The site on the FlgN protein from Sulfurihydrogenibium posed a mixed chemical problem: its helices placed acidic and basic side chains beside leucines and valines, so a nanobody had to accommodate both signs of charge as well as nonpolar surface. All structures and binding outcomes here were computed, with no affinity measurements behind them.

Target sequence: MGKKEIQDLFERLKDLLLVEKDLIVKAINDSQAVDQLNKVVEEKREVLLKLANYNPEDFKGFENMVREIQDLSKSNMILSQANLKFIESVFDSIFENASTYSTEGQIKKQSSSIINKKA

Starting nanobody: EVQLVESGGGLVQPGGSLRLSCAASGFDFKYYYMYWVRQAPGKGLEWVSEISRSLGTTKYADSVEGRFTISRDNAKNTLYLQMNSLRPEDTAVYYCAKDDDHSPEIDVEELSRGQGTLVTVSS

Residues were numbered sequentially along each chain, not by an antibody scheme. Each mutant carried substitutions in the nanobody and was compared with the parent sequence, the best design up to that point.

The mutant Y33Q/T57M was strongly disfavored by the calculation. In the parent sequence, Y33 in CDR1 lay against target R12, while T57 in CDR2 only grazed target E11. No reliable complex was obtained, so losing an aromatic partner for arginine was only a possible explanation.

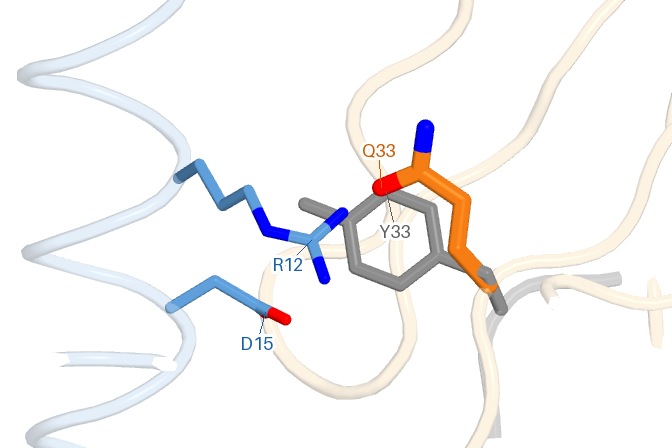
Y33Q is shown with target R12 and D15, with the old side chain gray, the new one orange and target residues blue. Only one of the repeated predictions is pictured each time, with dashes for its possible hydrogen bonds; the discussion ignores those that don't recur across predictions.

L55M with P104L was expected to give a stronger binder, and this mutant became the parent sequence. In CDR3, proline had contacted only target R12, whereas leucine also reached E46, V47 and K50. M55 kept the contacts with target K14 and D15 but lost L18. Broader nonpolar packing at position 104 plausibly contributed, although neither substitution was tested alone.

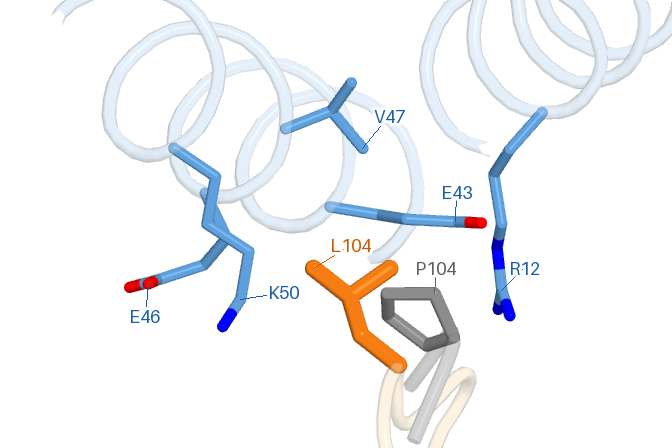
P104L is shown with target R12, E46, V47 and K50.

Combining Y31I, Y33H and M55Y was expected to hurt greatly. Y31 in CDR1 had covered target V19 and L23 and hydrogen-bonded to D22, a bond that an isoleucine side chain cannot make. Without a dependable model, that loss could not be separated from the changes beside target R12, K14 and D15.

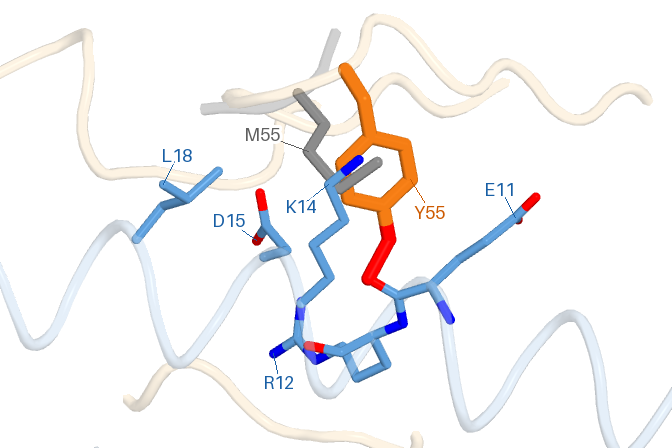
M55Y is shown with target K14, D15 and L18.

S54M, K59H and L104I together were favored by the calculation and carried forward. Methionine extended the packing at position 54 from target L18 to V19 and D22, consistent with a longer nonpolar side chain suiting that patch. H59 replaced a salt bridge to target D8 with a hydrogen bond. I104 retained leucine's packing and added a backbone hydrogen bond with target E46. Their individual shares were unresolved.

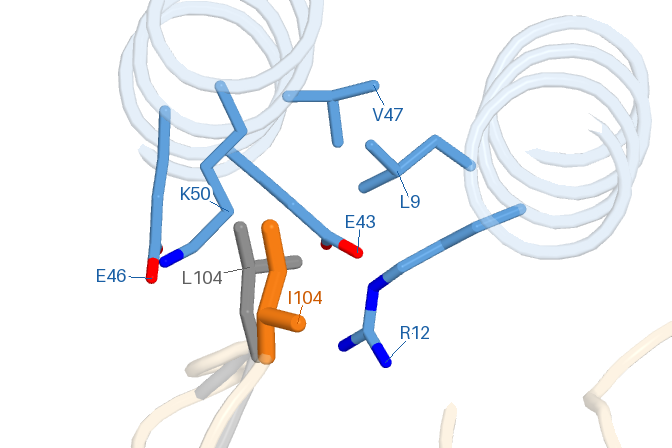
L104I is shown with target R12, E46, V47 and K50.

The R53N/M54N mutant was expected to be a much weaker binder. Although close to the like-charged target R12, R53 had formed salt bridges with target D15 and E43 and rested on L16 and V19. The mutant could not be placed reliably, but short, neutral asparagines probably sacrificed both charge pairing and nonpolar coverage.

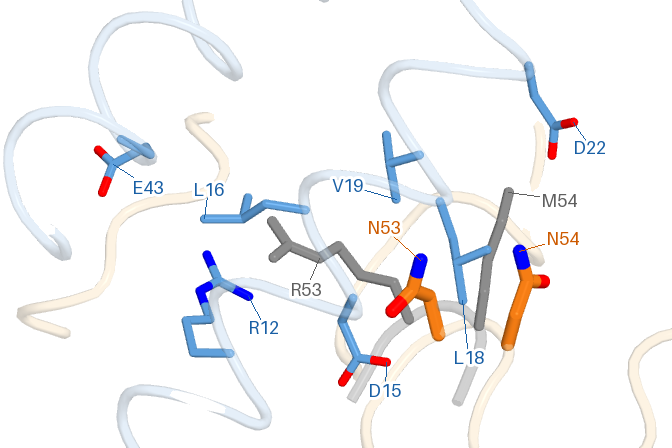
R53N and M54N are shown with target D15, L18, V19 and E43.

M54A with H102Y was disfavored by the calculation. Alanine kept the contacts with target D15 and L18 but no longer reached V19 or D22. Tyrosine added target V40 and E43 to histidine's contact with K39, which apparently did not offset the smaller side chain at position 54.

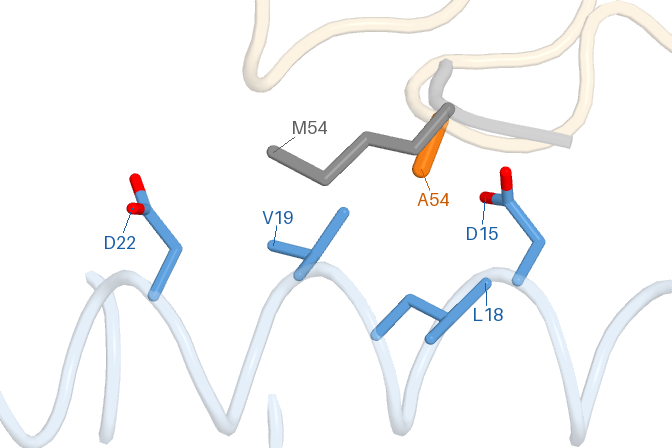
M54A is shown with target L18, V19 and D22.

The substitutions M55G, H102Y and S103T were expected to hurt severely. Glycine gave up methionine's hold on target K14 and D15. Binder S52 also lost its hydrogen bond to target D15, and binder M54 its contact with target D22, suggesting a loosened CDR2. Gains included Y102 against target V40 and a backbone hydrogen bond between T103 and target R12, but they seemingly fell short.

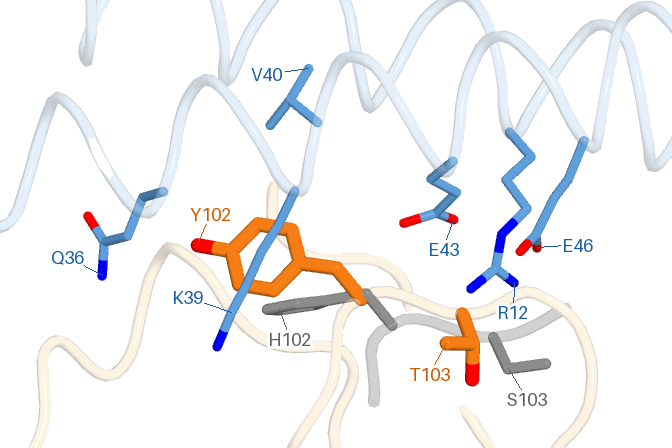
H102Y and S103T are shown with target R12, K39 and V40.

H102Y alone was expected to leave binding about the same and was not retained. The larger ring touched target V40 as well as K39, without evident benefit. This suggested that the accompanying substitutions, M54A or the M55G/S103T pair, accounted for the preceding losses.

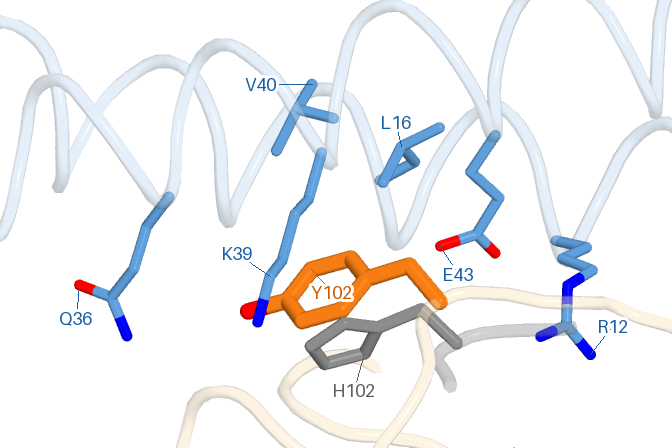
H102Y is shown with target K39, V40 and E43.

Y31E paired with M54H was heavily disfavored by the calculation. Both original side chains had lain against target V19 and D22. No trustworthy binding geometry emerged, but glutamate may have been repelled by target D22, and histidine would have offered a more polar surface than methionine.

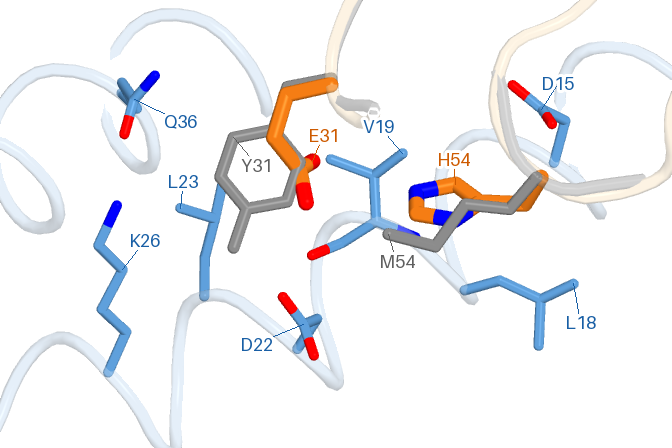
M54H and Y31E are overlaid on the parent's pose with target L18, V19, D22 and L23.

A mutant carrying K30R, Y31K and R53Y was expected to be a far weaker binder. Arginine could in principle have preserved the salt bridge from position 30 to target D22. The other substitutions removed the ring over target V19 and L23 and the charge paired with D15 and E43. These seemed likelier causes, though the complex could not be modelled with confidence.

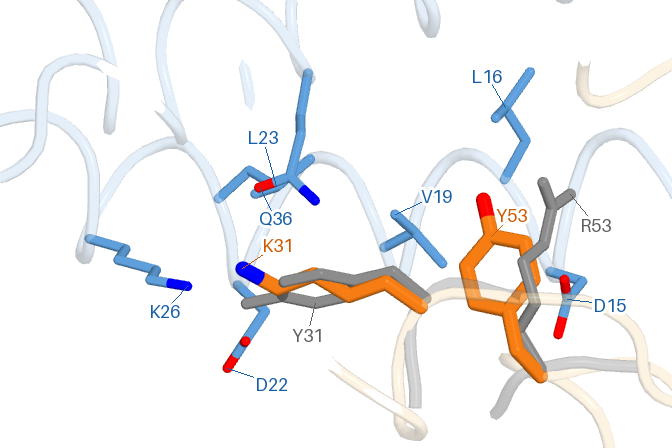
R53Y and Y31K are overlaid on the parent's pose with target D15, V19, D22 and L23.

With S52R, M54I and E105D, the design was strongly disfavored by the calculation. R52 traded serine's hydrogen bond to target D15 for salt bridges with D8 and E11, but sat near the positive target R12, which lost its contact with binder Y33. I54 did not reach target D22. D105 kept the salt bridge to target K50 while approaching the negative E46. Repulsion and lost packing may have outweighed the new ion pairs.

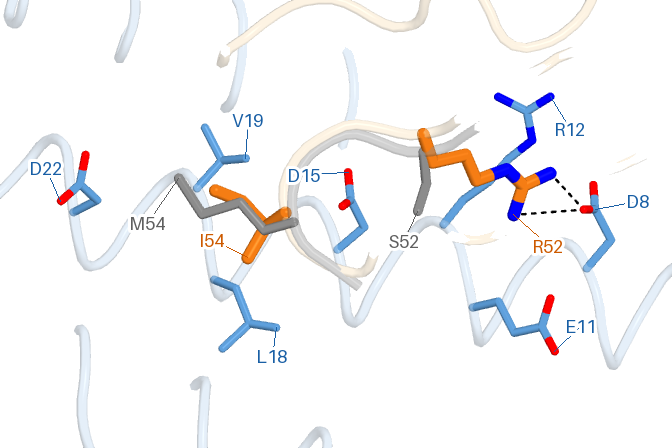
M54I and S52R are shown with target D8, E11, R12, D15 and D22.

Y32F was neither favored nor disfavored by the calculation, and the parent sequence stood. Tyrosine had only brushed target Q36, and phenylalanine made no persistent contact, suggesting that the hydroxyl mattered little.

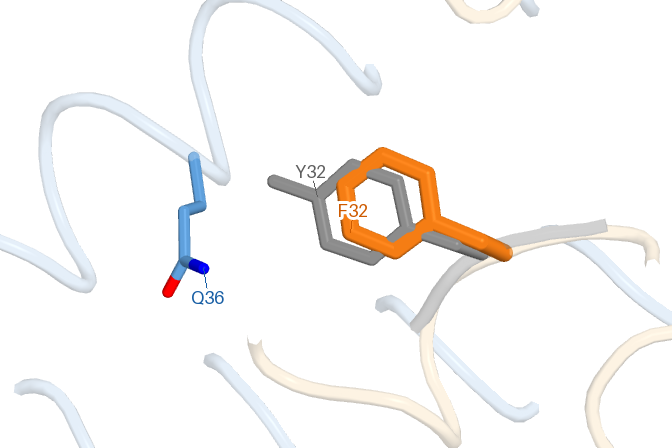
Y32F is shown with target Q36.

The single substitution S103N was expected to help and entered the parent sequence. Serine had made marginal contact with target R12 and E46, whereas N103 formed a backbone hydrogen bond with R12. Meanwhile, binder I104 lost its bond to target E46. The contacts did not fully explain the gain, since T103 and the starting design's S103 had also bonded to target R12.

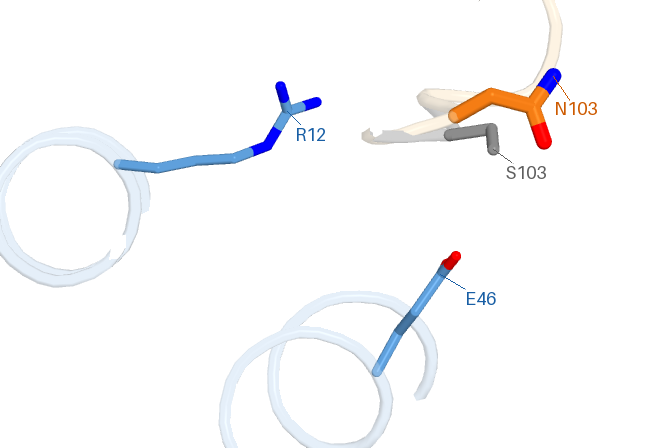
S103N is shown with target R12 and E46.

M54A, H102Y and N103T together were expected to produce a much weaker binder. Alanine again lost target V19 and D22, tyrosine again added V40, and threonine kept the backbone bond with R12. Binder D28 also lost a hydrogen bond to target Q36. Given the earlier neutrality of H102Y, the cost probably arose at positions 54 and 103.

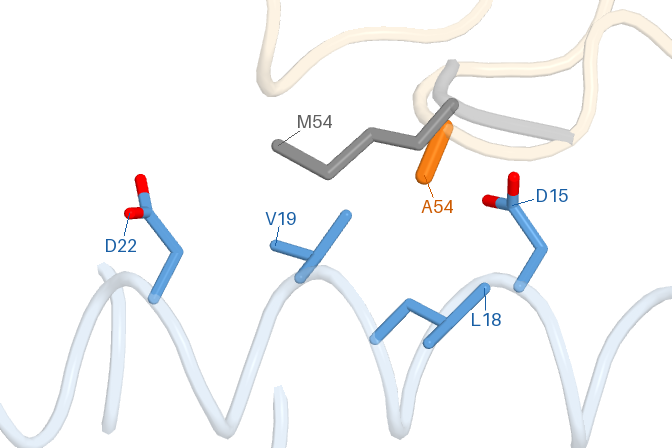
M54A is shown with target D15, L18, V19 and D22.

The Y31R/H102R/E105D mutant was sharply disfavored by the calculation. It replaced the ring over target V19 and L23, introduced a positive charge where histidine had met target K39, and shortened the acid paired with target K50. Any of these could have contributed, and no credible complex was available to distinguish them.

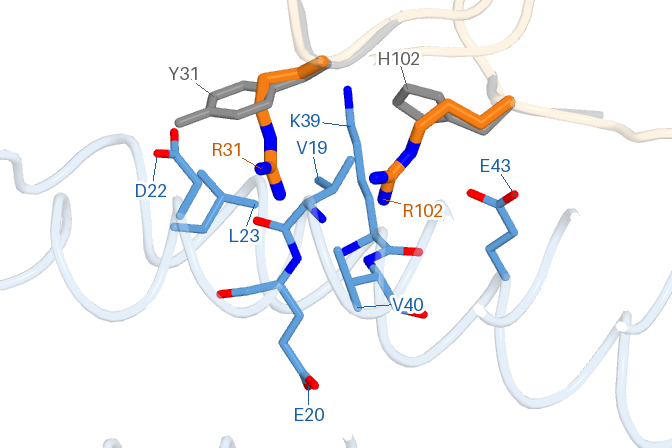
Y31R and H102R are overlaid on the parent's pose with target V19, D22, L23 and K39.

Introducing Y31F, Y32D and D100T was expected to hurt greatly. Phenylalanine preserved the packing against target V19, D22, L23 and Q36 but lost the hydrogen bond to D22. Neither D32 nor T100 engaged the target consistently, and D100 had only skimmed target K39. The missing hydroxyl was a plausible cause, as were indirect effects on the loops.

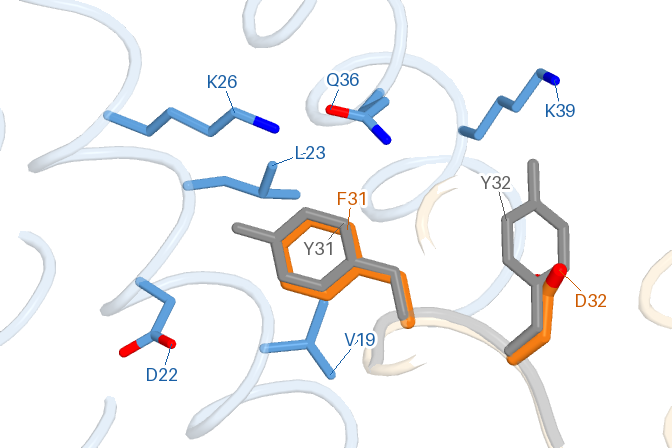
Y31F and Y32D are shown with target V19, D22, L23 and Q36.

The combination Y31E/Y33Q/I104Q was expected to be a far weaker binder. Charged or polar side chains replaced those that had covered target V19 and L23, R12, and V47, respectively. Lost packing was a reasonable inference, although the bound arrangement remained uncertain.

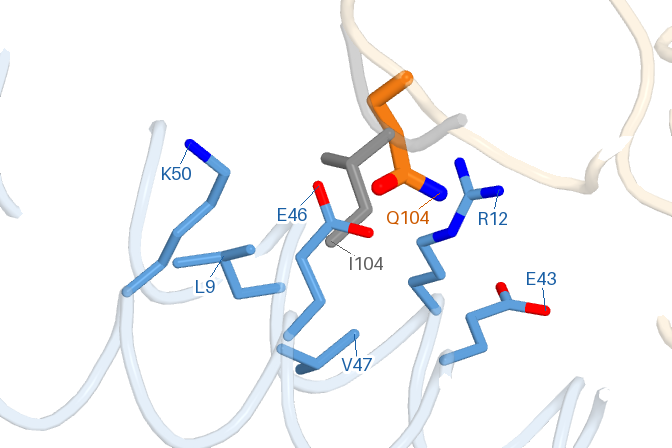
I104Q is overlaid on the parent's pose with target R12, E46, V47 and K50.

The best design overall differed from the start by S54M, L55M, K59H, S103N and P104I. Its interface was modelled with confidence, and it was expected to be a much stronger binder than the starting nanobody.

Final sequence: EVQLVESGGGLVQPGGSLRLSCAASGFDFKYYYMYWVRQAPGKGLEWVSEISRMMGTTHYADSVEGRFTISRDNAKNTLYLQMNSLRPEDTAVYYCAKDDDHNIEIDVEELSRGQGTLVTVSS

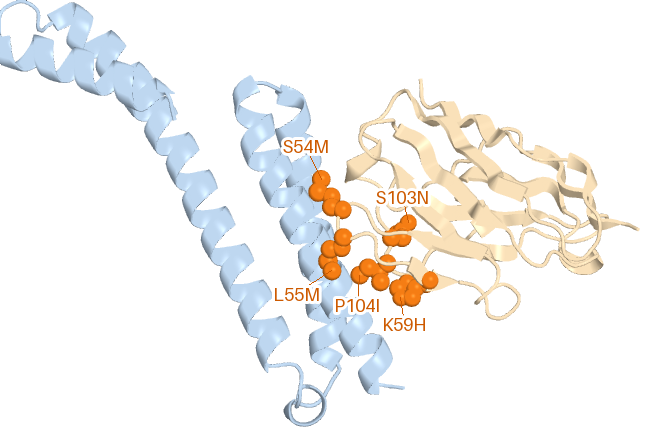
The final complex is shown with the target pale blue, the binder pale orange and side chains differing from the start as orange spheres.

Overall, the predictions favored nonpolar packing framed by matched charges. The preferred binder had tyrosine at 31 to cover target V19 and L23 and bond to D22, and tyrosine at 33 against target R12. Methionine suited position 54 over target L18 and V19, and position 55 along target K14 and D15, while isoleucine or leucine at 104 reached target V47. Among the polar contacts, R53 paired with target D15 and E43, the small S52 with target D15, and N103 with target R12. Binder D28, K30 and E105 met the opposite charges of target K26, D22 and K50, respectively.

Aromatic exchanges at binder positions 32 and 102 made little predicted difference. The calculation disfavored mutants that replaced Y31, Y33 or R53, put small or polar residues at 54, glycine at 55 or glutamine at 104, or brought additional like charge toward target R12 or E46. Because most substitutions were made in groups, these preferences applied more firmly to the combinations than to any one residue.